# Nanobody design against prefoldin subunit 3

The target is prefoldin subunit 3 from Metakinetoplastina.

Target sequence: MNAILEKYTFKDDYVSPRGIPKVAFVENVAELVKSSGDSAETLLKRFSEQYSKYKLAEHRLIRTTANLEAKIPDIKKTLQTLEYLKKSLVAENGGRGFTTNYGLTESVFCQAKVLPQKTVHLWLGANVMVEYTFEEATQLLERNLKSATENLAATQEDLAWLQEQQTILEVNTSRLYNYDVVERRNKSEEEAKK

Starting nanobody, numbered sequentially rather than by an antibody scheme: QVQLVESGGGLVQAGGSLRLSCAASGRTESIYQMGWFRQAPGKERESVAAISWRSGKTHYADSVKGRFTISRDNSKNTVYLQMNSLKPEDTAVYYCAAADFGGGMREAFFAYWGQGTQVTVSS

Folding the sequences together gives this model.
């Protein structure tokens, strides 16, 4: 790998502050091709391979963003439900329980009374359900909400940085492609004069 | 495209040590870095350590700095996590992961994951 080429696009398992490799604008495409020792066609292939990696990373960050955007409202709704249950089930707050319909199948329900109590059970995933006091459950969900909110902001910043690098790589690639087209046309015109 | 197989988990007393191994196979030339993540019940998965495949630069979570060491053997496509001075709080399923793009310890950049190995630290 030519040191100049490594300088601009392919120097990349070193961490930027956010772990996404930086792409530098190629000021002089002709000099890049000359100094690389490779054909423009070979360099275009290498740029295309790198671009594919940026696109895959972009897709992963977009999926992460979508997952966090769905998760945050779910946590907020669960916290609201906990506040209602705290009022309805904790005797010290005047809670007397409530009646609800309990589904036995998709079509068959029976009436159930939820009795006063001091705890709630949270489904934590992976077949784990854990009993918490209302205070413990609230604290857990507030921590999860804060974490998800912070992760969303960080992921959005990373996505913006990555898309900026993609744009620079696209411009570099387009300029290299145009250089190659012009060089091939110039060679064709020289052959025709002979 | 990359398969990861962890080994070395188990039960250990507080203050003890364990060494986790993760062997990578398949299209390993695409690996940019390897890392370890862990997940305890009721908690979100968290990053533990990562190592750049080319440079060997390492990163650690604050909770494990000075106690855990990540290392690599590129000839065997293997990464290791030496865990010393283990605490009950280190009890979790430990996952090996590989990033095919970028570096750092952000889970979003790790495309390939192992099945996990249980580490249990008793009092």
């Amino acid at each position: 790998m030519n040191a100049i080429l490594e300088k601009y696009t392919f120097k990349d398992d070193y961490v930027s502050p956010r772990g996404i490799p930086k792409v530098a604008f190629v000021e002089n495409v002709a000099e890049l091709v000359k100094s690389s020792g490779d054909s423009a066609e070979t360099l275009l292939k290498r740029f295309s391979e790198q671009y594919s990696k940026y696109k895959l990373a972009e897709h992963r960050l977009i999926r992460t963003t979508a997952n966090l955007e769905a998760k945050i409202p779910d946590i907020k709704k669960t916290l609201q439900t906990l506040e209602y249950l705290k009022k309805s089930l904790v005797a010290e707050n005047g809670g007397r329980g409530f009646t609800t319909n309990y589904g036995l199948t998709e079509s068959v329900f029976c009436q159930a009374k939820v009795l006063p109590q001091k705890t709630v059970h949270l489904w934590l995933g992976a077949n784990v359900m854990v009993e918490y006091t209302f205070e413990e459950a609230t604290q857990l969900l507030e921590r999860n909400l804060k974490s998800a909110t912070e992760n969303l902001a960080a992921t959005q910043e990373d996505l913006a940085w990555l898309q900026e690098q993609q744009t620079i790589l696209e411009v570099n690639t387009s300029r290299l492609y145009n250089y190659d087209v012009v060089e091939r046309r110039n060679k064709s015109e020289e052959e025709a004069k002979k | 495209q990359v398969q990861l197989v962890e080994s070395g988990g188990g039960l250990v007393q507080a203050g003890g040590s364990l060494r986790l191994s993760c062997a990578a196979s398949g299209r390993t030339e695409s690996i940019y870095q390897m890392g370890w993540f862990r997940q305890a019940p009721g908690k979100e998965r968290e990053s533990v350590a990562a190592i750049s495949w080319r440079s060997g630069k390492t990163h650690y979570a604050d909770s494990v700095k000075g106690r855990f060491t990540i290392s690599r053997d590129n000839s065997k496509n293997t990464v290791y996590l030496q865990m010393n001075s283990l605490k009950p709080e280190d009890t979790a399923v430990y996952y090996c992961a590989a990033a095919d793009f970028g570096g750092g310890m952000r889970e979003a950049f790790f495309a390939y994951w192992g099945q996990g190995t249980q580490v249990t630290v008793s009092s």

All structures and effects on binding here are computed predictions, not measurements.

## The start of CDR3 and its neighbours

Problem: The first variant combines H59N in CDR2 with F101Y in CDR3. Binder H59 has no steady contact, while F101 nestles among target I20, P21, K53, Y54, A57 and L162. Is binding predicted to strengthen, weaken or hold?

Solution: It weakens, by this estimate, and the variant has no reliable pose. A hydroxyl may be unwelcome in this largely nonpolar pocket, but the two mutations cannot be separated. The starting design remains the baseline, the best so far.

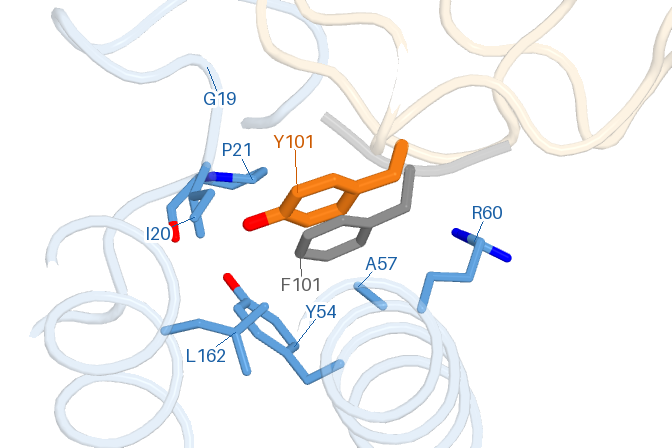
F101Y, overlaid on the baseline pose, near target I20, P21, Y54 and A57, with the old side chain gray, the new one orange and target residues blue. These views use one predicted model apiece and draw its polar contacts as dashes; only those that persist from model to model count as bonds in the text.

Problem: Binder F109, in CDR3, rests against target I20 and L61. Does F109E disrupt the modelled association?

Solution: Yes, association is predicted to suffer, and no convincing pose emerges. A charged carboxylate is probably a poor partner for two aliphatic side chains. The baseline stays.

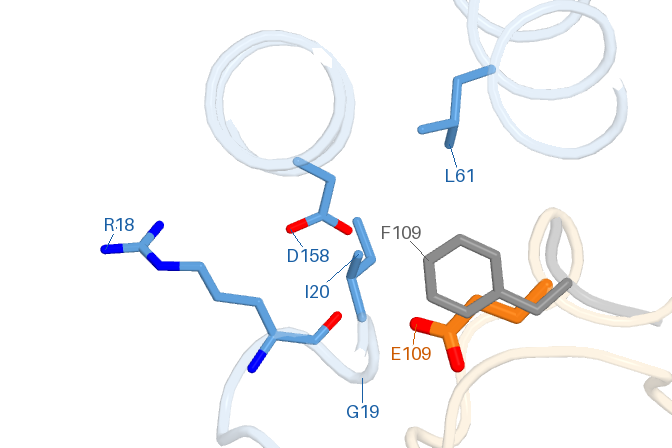
F109E with target I20, L61 and D158.

Problem: Binder R54, in CDR2, has no lasting target contact. True or false: with R54D, predicted binding falls below the baseline.

Solution: False; it is predicted to bind about as well. The aspartate finds no steady partner either, which likely explains why reversing the charge matters little. The mutation is not kept.

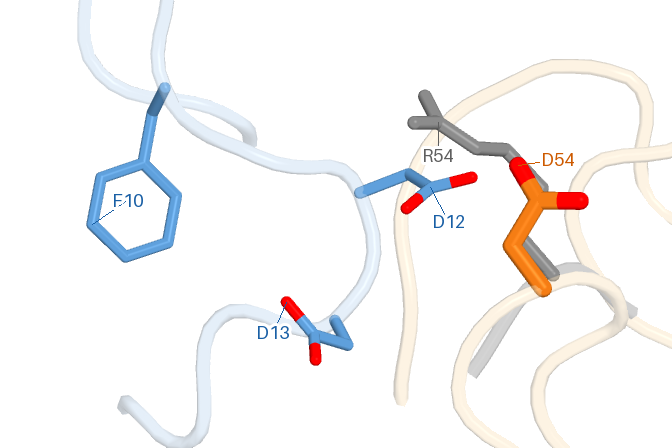
R54D with target F10, D12 and D13.

Problem: Binder D100, in CDR3, forms a salt bridge with target R60. What is the best estimate of how D100E affects binding?

Solution: Binding is estimated to weaken, and the binder cannot be placed with confidence. Glutamate keeps the charge but adds a methylene, so the bridge may depend on exact reach. D100 stays.

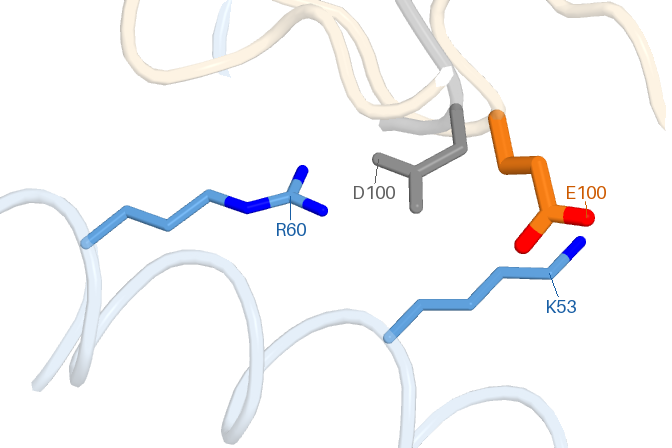
D100E with target K53 and R60.

Problem: Binder F101 fills the pocket between target I20, P21, K53, Y54, A57 and L162. Is F101W expected to disrupt association?

Solution: Yes, the prediction is for poorer association, with no dependable pose. The larger indole may not fit a space that suits a phenyl ring. The variant is set aside.

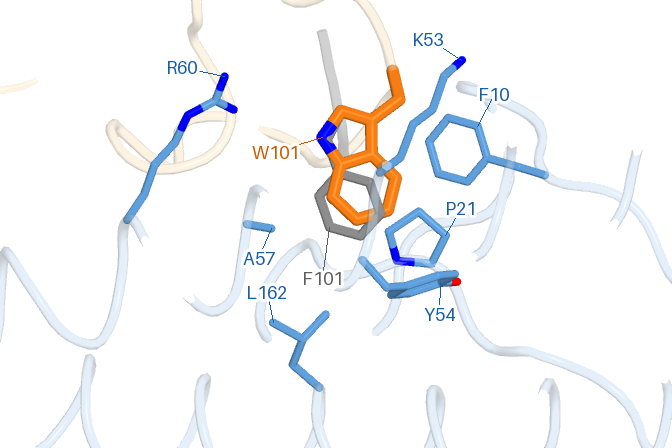
F101W with target P21, Y54, A57 and L162.

Problem: F101V puts a small, branched side chain in that same pocket. True or false: the binder is no longer predicted to bind as well as the baseline.

Solution: True, it is predicted to bind less well, and its pose is uncertain. Valine probably cannot span the pocket. Together with the tryptophan result, this suggests that shape matters as well as hydrophobicity. F101 stays.

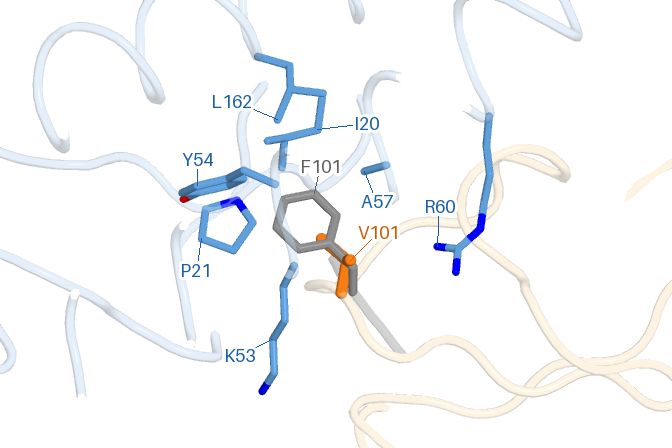
F101V with target I20, P21, Y54 and A57.

Problem: D100G removes the binder side chain that pairs with target R60. Should predicted binding rise, fall or stay level?

Solution: It falls, by this estimate, again without a trustworthy pose. Glycine cannot form the salt bridge and may loosen the loop. Since glutamate also fares worse, the position seems to need both the charge and the short reach of aspartate, which is retained.

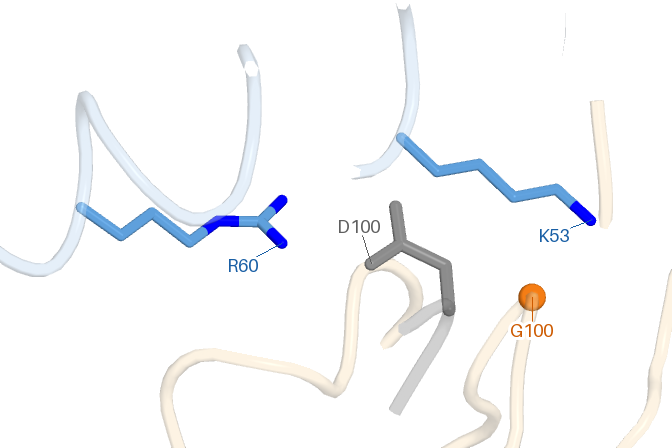
D100G with target K53 and R60.

## CDR3 from position 102 to 109

Problem: F109Y adds a hydroxyl to the binder ring lying on target I20 and L61. Does it disrupt the computed association?

Solution: No, predicted association is essentially unaffected. Y109 keeps both contacts and hydrogen bonds to target D158, while binder R54 gains a salt bridge with target D12. The ring apparently preserves the packing that glutamate could not supply, but the added polar contacts bring no clear benefit. The baseline keeps F109.

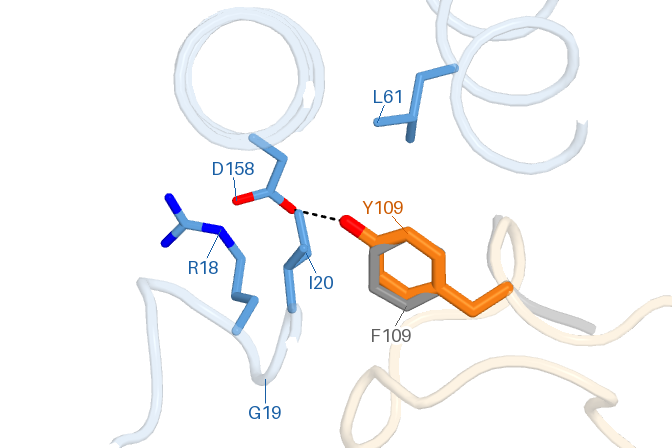
F109Y with target I20, L61 and D158.

Problem: Binder A108, in CDR3, only grazes target R60, L61 and T64. True or false: A108P lowers predicted binding relative to the baseline.

Solution: False; it is predicted to bind better. P108 packs against L61 and T64, and its backbone hydrogen bonds to R60. Elsewhere, binder G42 gains a backbone hydrogen bond to target N144, binder E44 packs against target K71, and binder F109 reaches target D158. Proline probably fills the space along this helix while stiffening the loop. A108P joins the baseline.

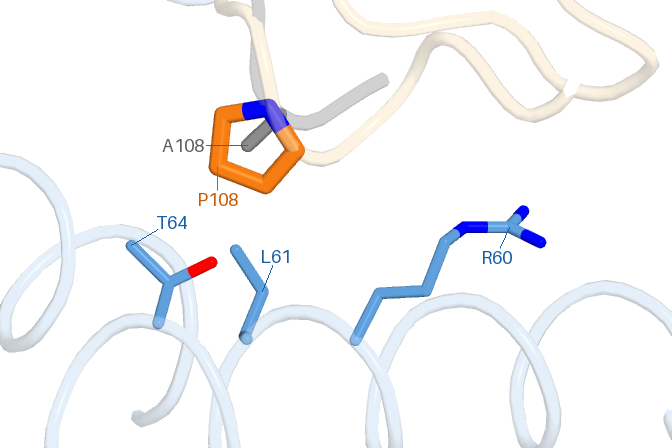
A108P with target R60, L61 and T64.

Problem: Binder G102, in CDR3, makes only glancing contact with target G19 and P21. Is G102P estimated to strengthen, weaken or preserve binding?

Solution: It strengthens binding, by this estimate. P102 sits against target F10 and P21, although binder G103 loses its backbone hydrogen bond with target G19. Added nonpolar contact and a less flexible backbone plausibly outweigh that loss. G102P is carried forward.

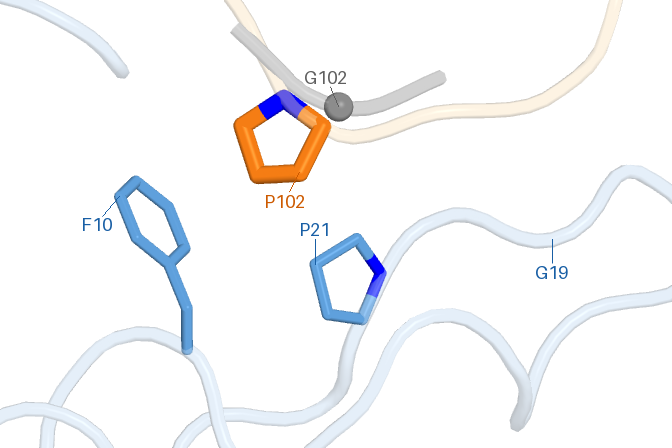
G102P with target F10, G19 and P21.

Problem: This variant pairs M105L and R106T in CDR3. Binder M105 has no steady contact. Binder R106 lies along target A154 and T155, hydrogen bonds to T155 and forms a salt bridge with D158. Does the pair disrupt the modelled association?

Solution: No, association is predicted to improve. L105 packs against target Y14 and R18 and makes a backbone hydrogen bond with R18, while T106 merely brushes R18 and D158. Binder Q33 and S52 also engage Y14, and P108 settles against target R60, though binder Y32 loses a hydrogen bond to target K53.

The new cluster around Y14 may more than repay the lost salt bridge, but neither mutation can be credited alone. Both enter the baseline.

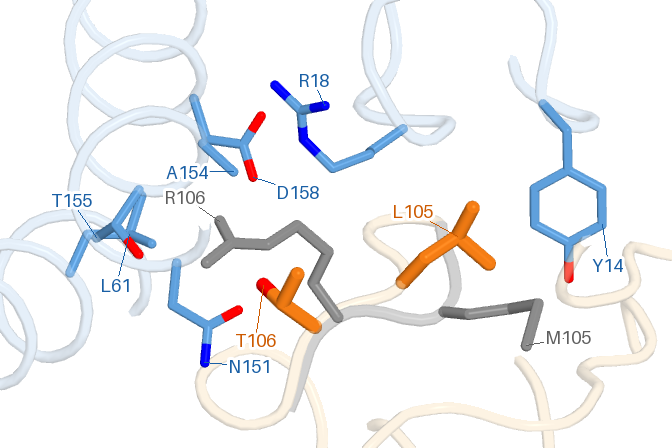
M105L and R106T with target Y14, R18, T155 and D158.

## CDR2 and CDR3 around target Y14 and R60

Problem: K57S in CDR2 comes together with F109L in CDR3. Binder K57 leans on target D13 and Y14, and F109 now covers target I20, A57 and L61. True or false: the variant is expected to bind less well than the baseline.

Solution: True, predicted binding is weaker. L109 keeps those partners and adds packing and a backbone hydrogen bond with target R60. S57, however, has no steady contact, and binder Q33, S52 and H59 all lose Y14. Shortening the lysine may unsettle that cluster, though the leucine could also contribute. Neither is kept.

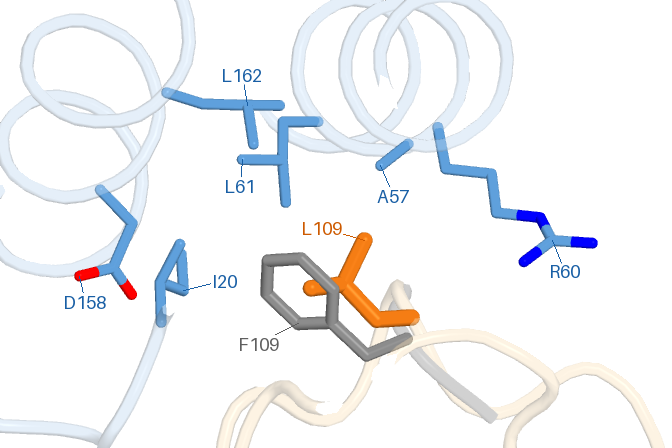
F109L with target I20, A57, R60 and L61.

Problem: D100E is tried on the current baseline, where binder D100 still forms its salt bridge with target R60. Is binding predicted to strengthen, weaken or hold?

Solution: It weakens greatly, by this estimate. The pose shifts, and E100 loses R60 and only skims target N2. Binder F101 picks up target N2 and Q50, while binder Y32 loses target K53 and binder G42 loses target N144. As before, the longer acid seems unable to reproduce the aspartate's geometry. D100 stays.

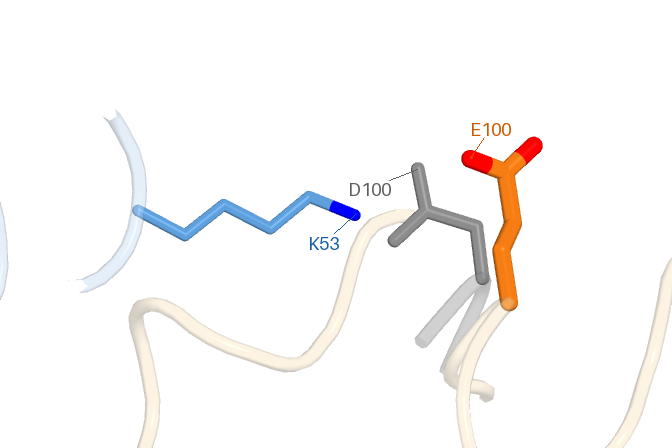
D100E with target K53, the baseline overlaid on the variant's pose.

Problem: Binder G103, in CDR3, lightly touches target G19 and P21. Does G103A disrupt the predicted association?

Solution: Yes, the computed association is severely disrupted. A103 touches the same residues just as lightly, yet the binder moves: its Y32 trades target K53 for E6, and its G42 loses target N144. The local contacts do not explain this. Perhaps the loop needs a backbone conformation that glycine adopts more easily. G103 is retained.

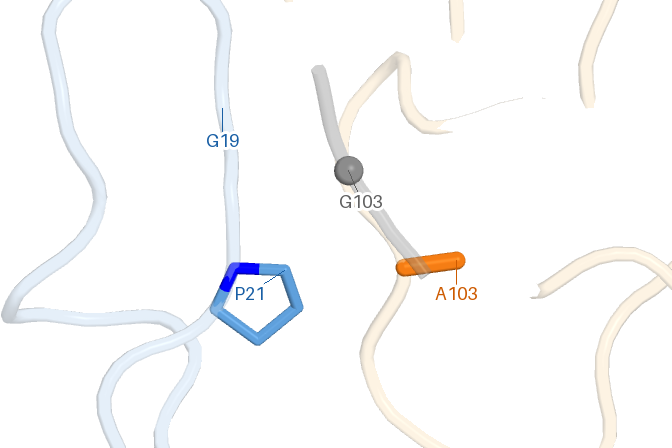
G103A with target G19 and P21.

Problem: F110Y and A111D both change the end of CDR3. Binder F110 has no steady contact, and A111 just reaches target R60. True or false: with both mutations, predicted binding drops below the baseline.

Solution: True, it is predicted to bind far less well. Y110 grazes R60, and D111 forms salt bridges with target K53 and R60. But the pose shifts, binder Q33 and S52 lose target Y14, and binder Y32 leaves K53. The extra acid may draw the binder out of position, although its effect is not isolated from the tyrosine's. Both are dropped.

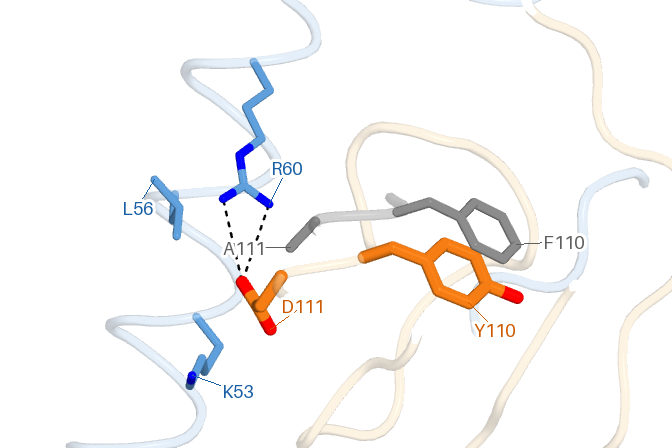
F110Y and A111D with target K53, L56 and R60.

Problem: Binder T58, in CDR2, has only marginal contact with target Y14. What is the best estimate of how T58F affects binding?

Solution: Binding is estimated to weaken greatly. F58 finds no steady partner. Binder K57 gains a hydrogen bond to the backbone of target D12, but binder Q33 and S52 lose Y14, and binder Y32 loses target K53. The bulky ring may disturb how CDR2 presents its other side chains. T58 stays.

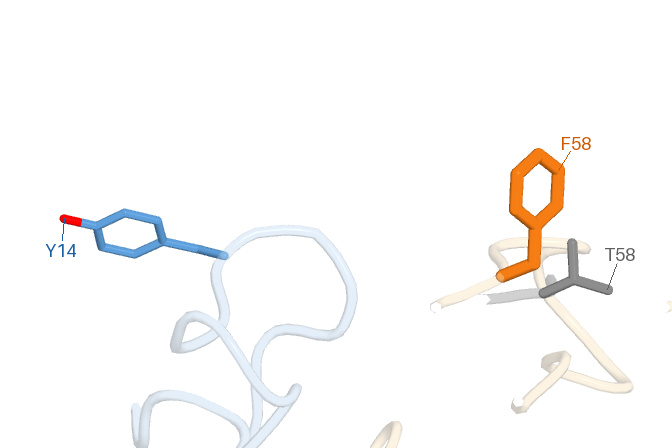
T58F with target Y14.

## What this target wants from a binder

The best design carries G102P, M105L, R106T and A108P. Its predicted binding is far better than that of the starting design, and its modelled interface is moderately confident.

Final sequence: QVQLVESGGGLVQAGGSLRLSCAASGRTESIYQMGWFRQAPGKERESVAAISWRSGKTHYADSVKGRFTISRDNSKNTVYLQMNSLKPEDTAVYYCAAADFPGGLTEPFFAYWGQGTQVTVSS

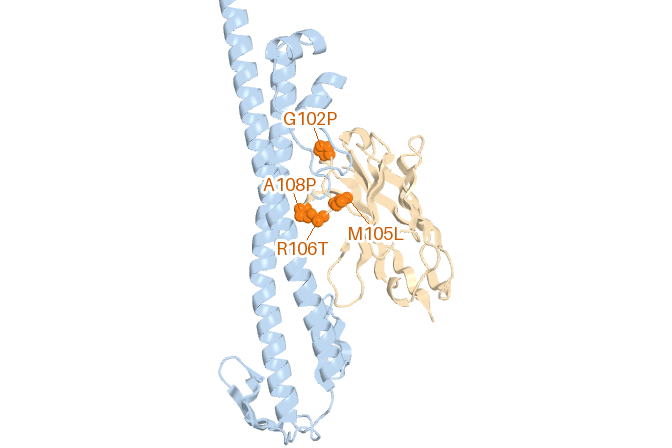
The final complex, with the target pale blue, the binder pale orange and side chains that differ from the start as orange spheres.

The predictions favor a CDR3 anchored by two residues: phenylalanine at 101, in the pocket around target I20, P21, Y54 and A57, and aspartate at 100, paired with target R60. They also favor proline at 102, against target F10 and P21, and at 108, against target R60, L61 and T64, with glycine kept at 103. Position 109 suits an aromatic ring over target I20 and L61, with phenylalanine and tyrosine about equal where compared.

Target Y14 is a second hub, met by binder Q33, S52, K57, H59 and L105. Leucine at 105 is supported only in combination with threonine at 106. The backbone of binder G104 and L105 hydrogen bonds to the target's R18–G19 segment, and framework E44 adds a salt bridge with target K71.

The predictions argue against resizing F101, lengthening or removing the acid at 100, putting an acid at 109, adding a methyl at 103 or placing a bulky ring at 58. Extra salt bridges do not guarantee improvement, and in these models they seem to count for less than keeping the pose and the contacts around target Y14.